Designing a minibinder against endoribonuclease YoeB

The target is endoribonuclease YoeB from Oribacterium sinus.

Target sequence: MYELKFTKQASKDYKKALQSNLKDIFEKILDELEQNPYQPPTEKLLGYPIPTFSKRVNIKHRIVYNVDNENNVVKILSMWSHYETI

Starting binder, the first reference: SDLEKLKKLKKEKEELGKKILAALKAKKDGKKFSAKKFERNLTRFSKVENLIVATIKKMIENGTEGAEEMKEEFNDYLESSWTEAADIELQLQ

Folding the sequences together gives this model.
């Protein structure tokens, strides 16, 4: 089981998600990430120095995260419709 | 050039988004809907976005003038685009 950690941007996104009609979907995906961040479907993003992934919520929204297997941490980088780190 | 690649990818993303929106509207209206075609377009839509982000990251790493502004513009686009499609997608769940 992985511990979820949120960047400053991801924390702002999470507050927005909690105030939206997508709250339940976002929380379900976060639970899935805690259990297995590699569970399909997920897309590995190009050009990141640490293996970084995107899980789609809908056409517009996604959760972008990386995985630290040494410490069993999933670091959530963003949770809405943008990329914190380009 | 990376700039030409970025322009083509942004055009492709817009075209795919329109196809996805049209398919969602058709499904909402009880009209003909191909789940296979929809998933293919959505998969490519996500891949094109990944390629755009990777291209902008490459331009930033190379010190290309204006690359940081392109990053902000693309994030603004993502924040402001496809709201109707997302709303329909939620309605159809």
């Amino acid at each position: 089981m992985y511990e979820l950690k949120f960047t400053k941007q991801a924390s702002k996104d999470y507050k927005k998600a909690l105030q939206s009609n997508l709250k339940d979907i976002f929380e379900k995906i976060l639970d899935e990430l805690e259990q297995n961040p590699y569970q399909p479907p997920t897309e590995k993003l190009l050009g990141y120095p640490i293996p970084t992934f995107s899980k789609r919520v809908n056409i517009k929204h996604r959760i972008v995260y990386n995985v630290d297997n040494e410490n069993n941490v999933v670091k959530i980088l963003s949770m809405w419709s943008h990329y914190e780190t380009i | 050039s990376d700039l030409e690649k970025l322009k083509k990818l942004k055009k492709e993303k817009e075209e795919l988004g329109k196809k996805i929106l049209a398919a969602l509207k058709a499904k909402k209206d009880g009209k003909k809907f191909s789940a296979k075609k929809f998933e293919r377009n959505l998969t490519r839509f996500s891949k094109v976005e990944n390629l755009i982000v990777a291209t902008i990251k490459k331009m930033i790493e190379n010190g290309t003038e204006g690359a940081e502004e392109m990053k902000e513009e693309f994030n603004d686009y993502l924040e402001s685009s496809w709201t109707e499609a997302a709303d329909i997608e939620l309605q159809l769940q």

All structures and binding outcomes here are computed predictions, not measurements.

Problem: Binder Ala85, in helix 4, rests against target Ile59. Were the binder to carry alanine 85 to tryptophan, how would it fare?

Solution: Likely far worse than the reference. No reliable binding arrangement emerges, perhaps because the large ring cannot fit where a methyl group sat.

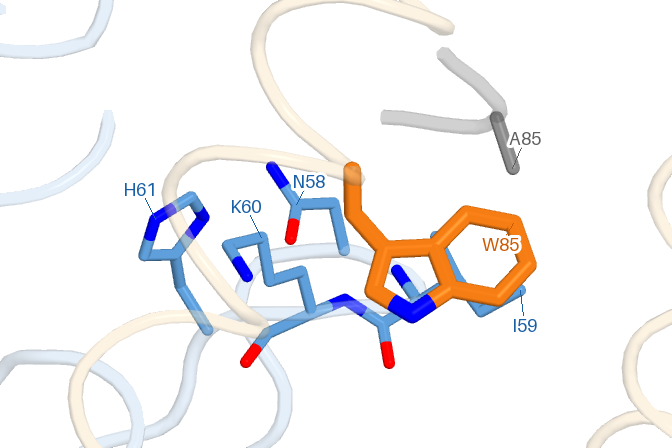
Alanine 85 to tryptophan, overlaid on the reference near target Ile59 and Lys60, with the old side chain gray, the new one orange and target residues blue. Throughout, dashed lines are the polar contacts of just the one model drawn; the text follows the consensus of the predictions, so the two can differ.

Problem: Does alanine 85 to arginine, at the same contact with target Ile59, improve binding?

Solution: No, predicted binding declines sharply, again without a dependable complex. Two chemically different large residues both fail, suggesting that space is tight.

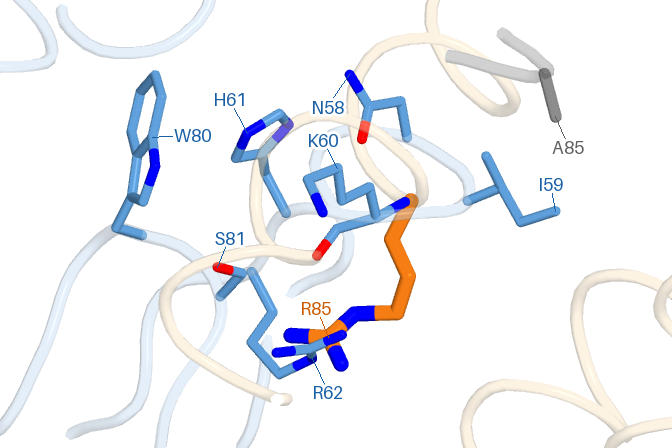
Alanine 85 to arginine, overlaid on the reference near target Ile59, Lys60 and Arg62.

Problem: Binder Glu89, in helix 4, forms a salt bridge with target Arg56, touches Asn58 and hydrogen bonds to the Ile59 backbone. Would I regret ordering glutamate 89 to glutamine?

Solution: Probably; predicted binding gets much worse, and the binder's placement is uncertain. Glutamine has nearly the same shape, so the negative charge seems to matter.

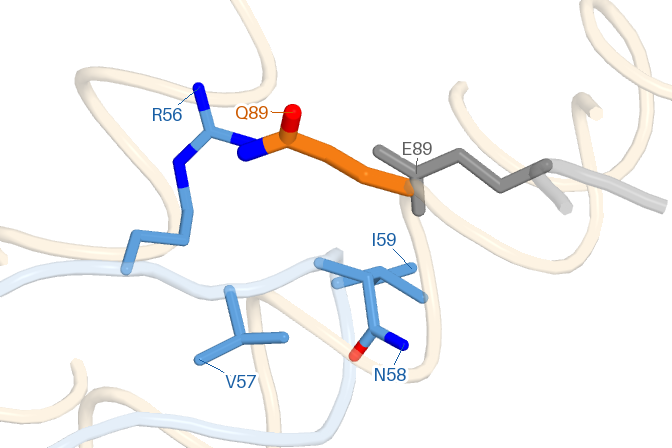
Glutamate 89 to glutamine, overlaid on the reference near target Arg56, Asn58 and Ile59.

Problem: Binder Lys71, in helix 3, lies against target Ile86. How would lysine 71 to methionine fare?

Solution: Likely better, and this design becomes the reference. Met71 touches target Thr85, and an uncharged chain may sit more comfortably against the target's tail. Elsewhere, binder Ser46 gains a hydrogen bond and Glu49 a salt bridge with target Arg56, while binder Ile56 loses touch with target Ile86.

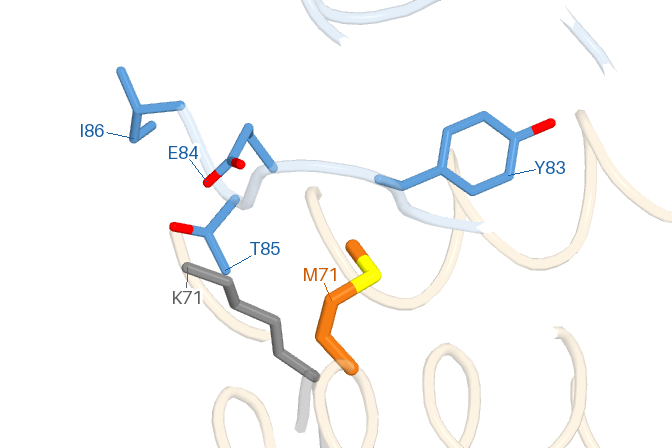
Lysine 71 to methionine, beside target Thr85 and Ile86.

Problem: In helix 2, binder Glu49 pairs with target Arg56 and Arg62, and binder Asn50 touches target Glu43 and Leu45. Both hydrogen bond to target Tyr83. Does glutamate 49 to isoleucine with asparagine 50 to serine improve binding?

Solution: No, predicted binding falls steeply, with no trustworthy arrangement. Losing the salt bridges is a plausible cause, but the two mutations cannot be judged separately.

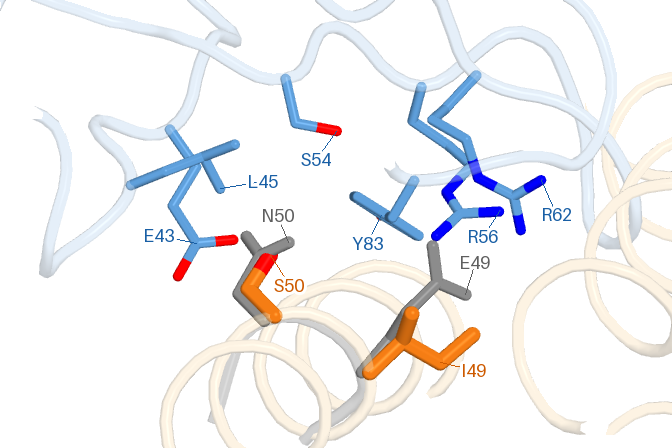
Glutamate 49 to isoleucine and asparagine 50 to serine, overlaid on the reference near target Glu43, Arg56, Arg62 and Tyr83.

Problem: Binder Trp82, in the loop before helix 4, leans on target Ile59. Is tryptophan 82 to phenylalanine a mutation I'd regret?

Solution: Probably; modelled binding is much worse, and the binder finds no clear seat. The smaller ring may cover target Ile59 less well.

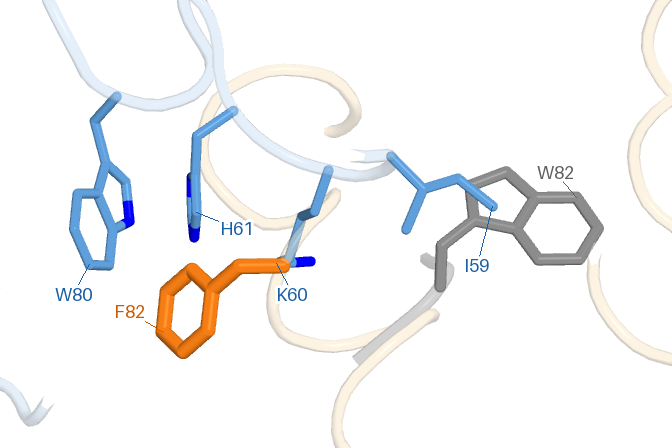
Tryptophan 82 to phenylalanine, overlaid on the reference near target Ile59 and Lys60.

Problem: Binder Asn50 touches target Glu43 and Leu45 and hydrogen bonds to Tyr83. How would asparagine 50 to isoleucine fare?

Solution: Likely far worse than the reference. The binder shifts, and Ile50 touches only target Leu45. In this design, the amide's hydrogen bond may help align helix 2.

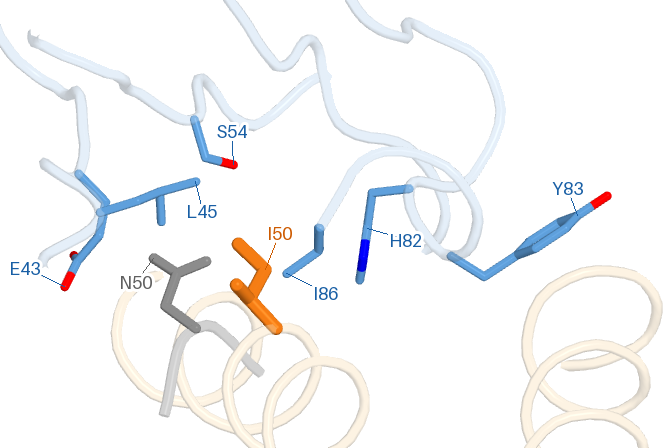
Asparagine 50 to isoleucine, with target Glu43, Leu45 and Tyr83.

Problem: Binder Phe45, in helix 2, contacts target Ile59, while binder Glu89 touches target Asn58 and hydrogen bonds to the Ile59 backbone. Does phenylalanine 45 to tyrosine with glutamate 89 to arginine improve binding?

Solution: No, computed binding drops greatly, leaving no credible complex. A positive charge near target Arg56 could be repelled, though the added hydroxyl may also hurt.

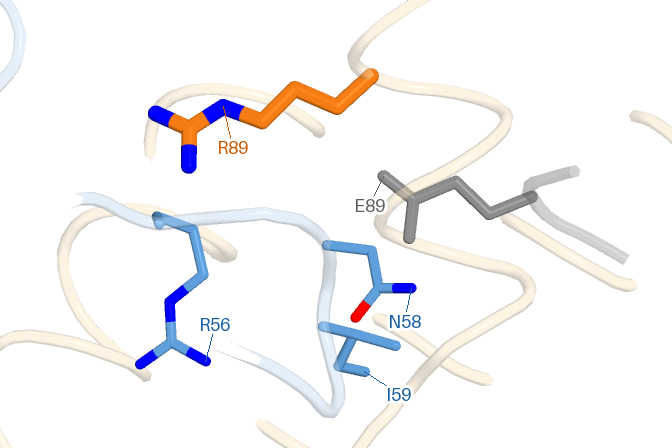
Glutamate 89 to arginine, overlaid on the reference near target Arg56, Asn58 and Ile59.

Problem: Binder Ser46, in helix 2, hydrogen bonds to target Arg56. Would I regret ordering serine 46 to aspartate?

Solution: Probably; on this reference, predicted binding gets far worse. An acid beside an arginine looks sensible, and there are no dependable contacts to explain the loss.

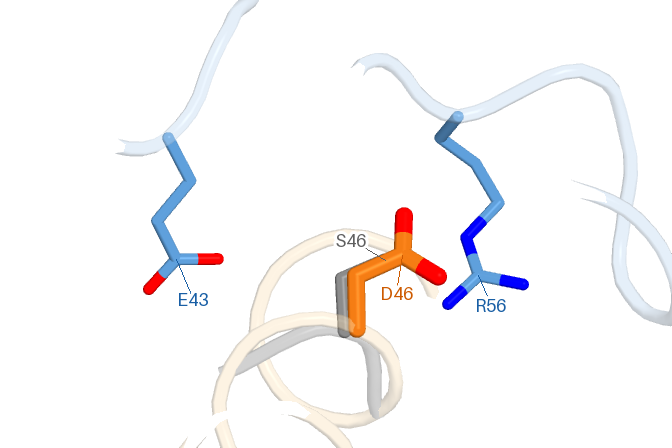
Serine 46 to aspartate, overlaid on the reference near target Glu43 and Arg56.

Problem: Binder Ile20, in helix 1, touches target Ile59, and binder Glu49 engages target Arg56, Arg62 and Tyr83. How would isoleucine 20 to valine with glutamate 49 to glutamine fare?

Solution: Likely much worse than the reference, with the docking unresolved. The shorter nonpolar chain, the missing charge or both could be responsible.

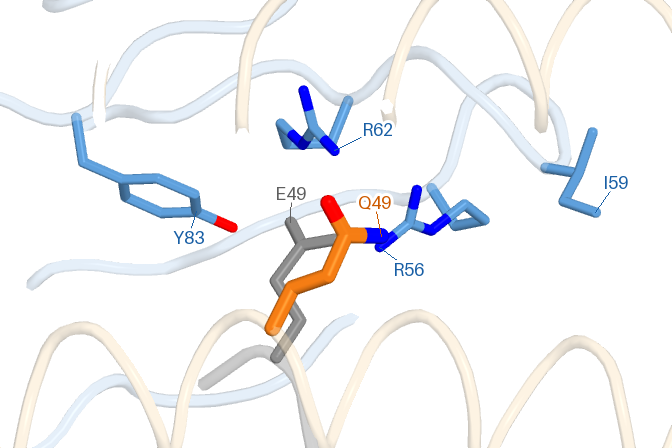
Glutamate 49 to glutamine, overlaid on the reference near target Arg56, Arg62 and Tyr83.

Problem: Binder Thr83, at the start of helix 4, hydrogen bonds to target Lys60. Does threonine 83 to aspartate improve binding?

Solution: Yes, predicted binding improves greatly, and Asp83 joins Met71 in the reference. It lies against target Lys60 and forms a salt bridge, which probably drives the gain. Binder Asn50 also trades its hydrogen bond with target Tyr83 for bonds to the Lys44 and Leu46 backbone.

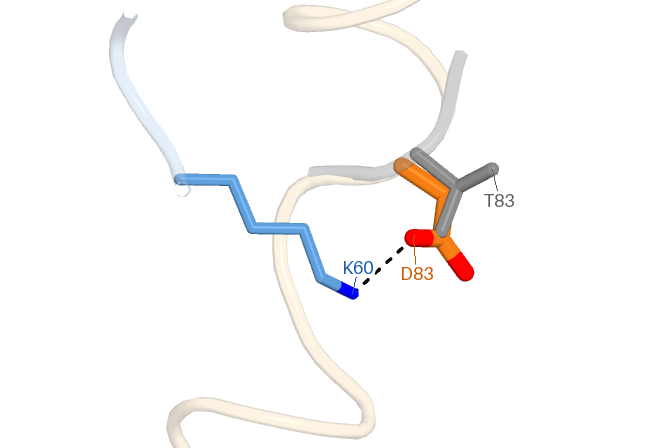
Threonine 83 to aspartate, beside target Lys60.

Problem: Binder Glu49 still engages target Arg56, Arg62 and Tyr83, and binder Glu89 meets target Asn58 and Ile59. Would I regret glutamate 49 to threonine with glutamate 89 to lysine?

Solution: Probably; expected binding is far worse, and no convincing complex forms. Together the mutations remove two acids and add a base, which likely clashes with this positively charged surface.

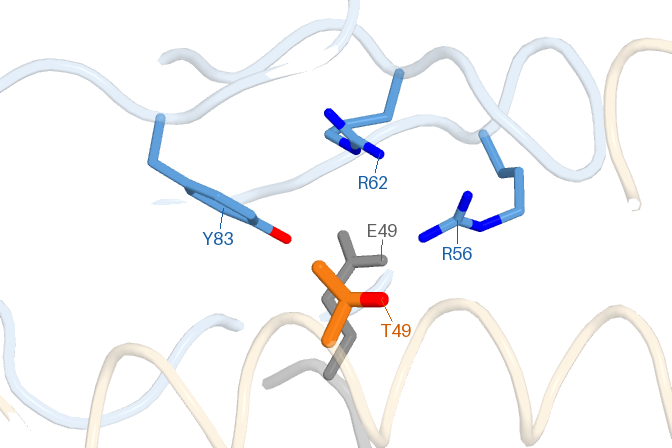
Glutamate 49 to threonine, overlaid on the reference near target Arg56, Arg62 and Tyr83.

Problem: Binder Asn50 now touches target Glu43 and Leu45, hydrogen bonding to Glu43 and the backbone of Lys44 and Leu46. How would asparagine 50 to isoleucine fare on this reference?

Solution: Likely far worse. Ile50 still touches target Glu43 and Leu45, but its side chain cannot hydrogen bond. Binder Ser46 and Glu49 also lose their links to target Arg56, so helix 2 may be left with too little polar anchoring.

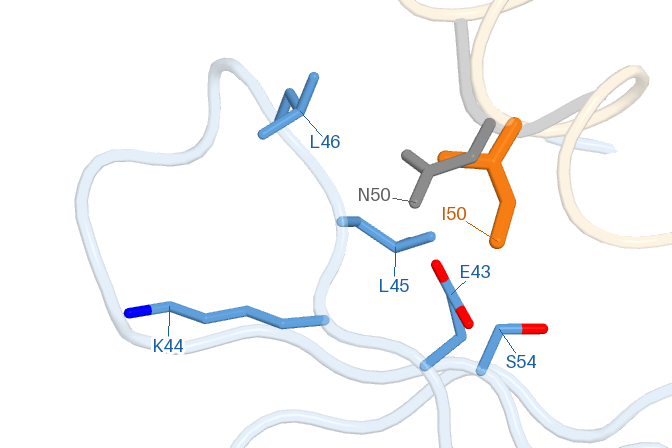
Asparagine 50 to isoleucine, with target Glu43, Lys44, Leu45 and Leu46.

Problem: Binder Trp82 still rests on target Ile59. With Asp83 next to it in the binder, does tryptophan 82 to phenylalanine improve binding?

Solution: No, predicted binding again declines sharply. Phe82 keeps the contact with target Ile59, and binder Ser46 merely sits less snugly against target Arg56. The contacts explain little, though the larger ring may support the binder's loop better.

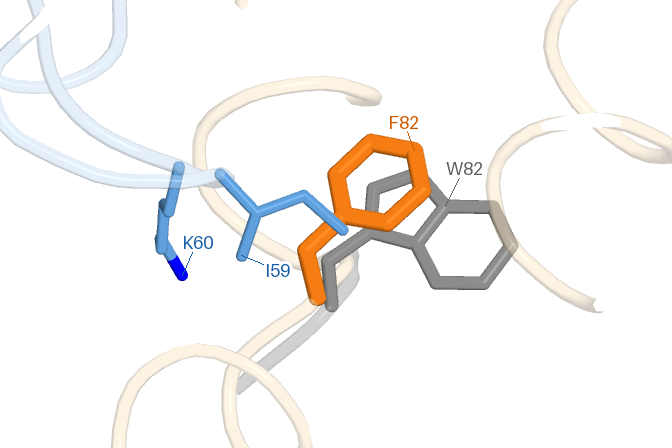
Tryptophan 82 to phenylalanine, beside target Ile59 and Lys60.

Problem: Binder Ser46 touches and hydrogen bonds to target Arg56, while binder Asn50 grips the target loop from Glu43 to Leu46. Would I regret ordering serine 46 to aspartate with asparagine 50 to isoleucine?

Solution: No, predicted binding improves, and both mutations enter the reference. Asp46 forms salt bridges with target Arg56 and Arg62, while binder Glu49 gives up its bridge to Arg56. Ile50 lies against target Glu43, Leu45 and now Leu46.

Ile50 alone does badly on the same reference, so Asp46 rescues it, perhaps by anchoring helix 2 through charge and letting isoleucine meet the leucines. Asp46 alone was tried only before Asp83 arrived, so its own change of fortune could depend on Ile50, Asp83 or both.

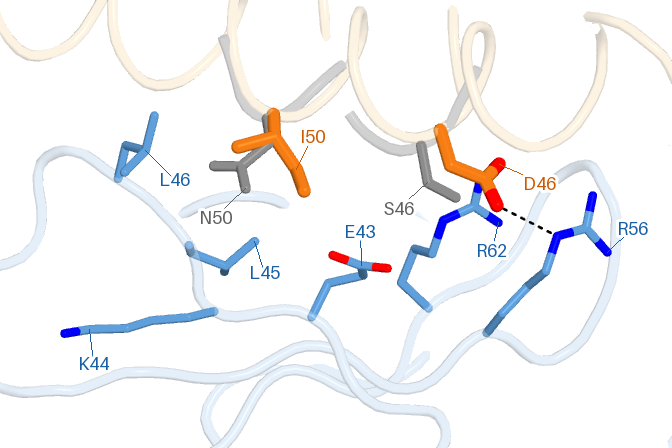
Serine 46 to aspartate and asparagine 50 to isoleucine, with target Leu45, Leu46, Arg56 and Arg62.

Problem: Binder Glu49 retains a salt bridge with target Arg62, and both touches and hydrogen bonds to target Tyr83. How would glutamate 49 to serine fare?

Solution: Likely much worse than the reference. Ser49 only grazes target Tyr83 and makes no salt bridge. Glutamate's reach and charge appear necessary even with Asp46 nearby on the binder.

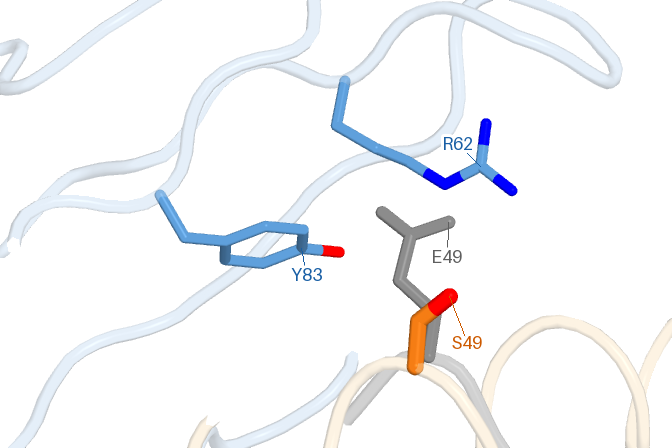
Glutamate 49 to serine, with target Arg62 and Tyr83.

Problem: Binder Glu79, in helix 3, forms a salt bridge with target Lys16, touches Trp80 and hydrogen bonds through its own backbone to target Lys60. Does glutamate 79 to isoleucine improve binding?

Solution: No, modelled binding declines greatly. Ile79 keeps only the backbone bond, the binder shifts, and its Ile50 and Ala54 leave target Leu46. The lost salt bridge may help orient the whole binder.

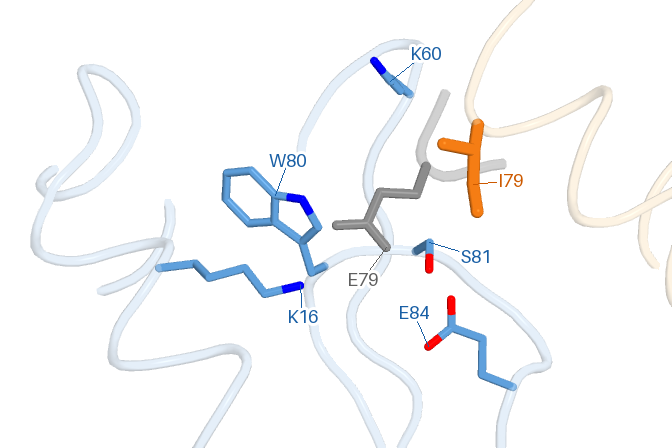
Glutamate 79 to isoleucine, with target Lys16, Lys60 and Trp80.

The best design carries serine 46 to aspartate, asparagine 50 to isoleucine, lysine 71 to methionine and threonine 83 to aspartate. It is predicted to bind far better than the start, through a confidently modelled interface.

Final sequence: SDLEKLKKLKKEKEELGKKILAALKAKKDGKKFSAKKFERNLTRFDKVEILIVATIKKMIENGTEGAEEMMEEFNDYLESSWDEAADIELQLQ

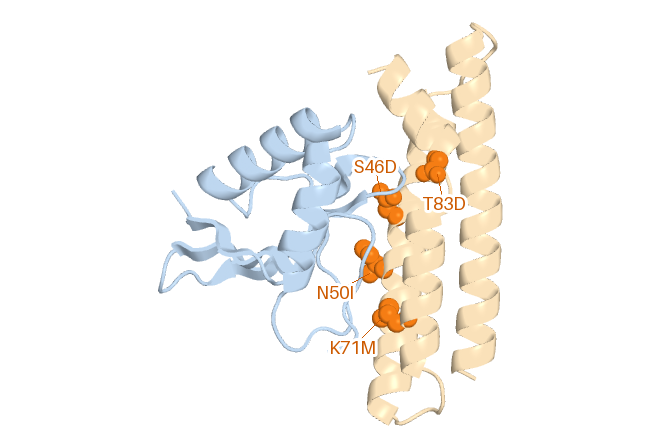
The final complex, with the target pale blue, the binder pale orange and side chains that differ from the start as orange spheres.

The predictions favor a binder that meets this target's basic residues with acids: Asp46 for target Arg56 and Arg62, Glu49 for target Arg62 and nearby Tyr83, Glu79 for target Lys16, Asp83 for target Lys60, and Glu89 for target Arg56. Around target Ile59 they favor a small Ala85 and a full-sized Trp82 on the binder. Binder Ile20 and Phe45 complete that nonpolar cluster, though neither is tested alone. Binder Met71 suits the target's tail at Tyr83 and Thr85, and binder Ile50 suits target Leu45 and Leu46 when Asp46 accompanies it.

The predictions argue against removing the binder's acids at 49, 79 and 89, enlarging 85 or shrinking 82. They also favor keeping Asp46, Ile50 and Asp83 together, since a mutation that looks harmful alone can help once its partners change.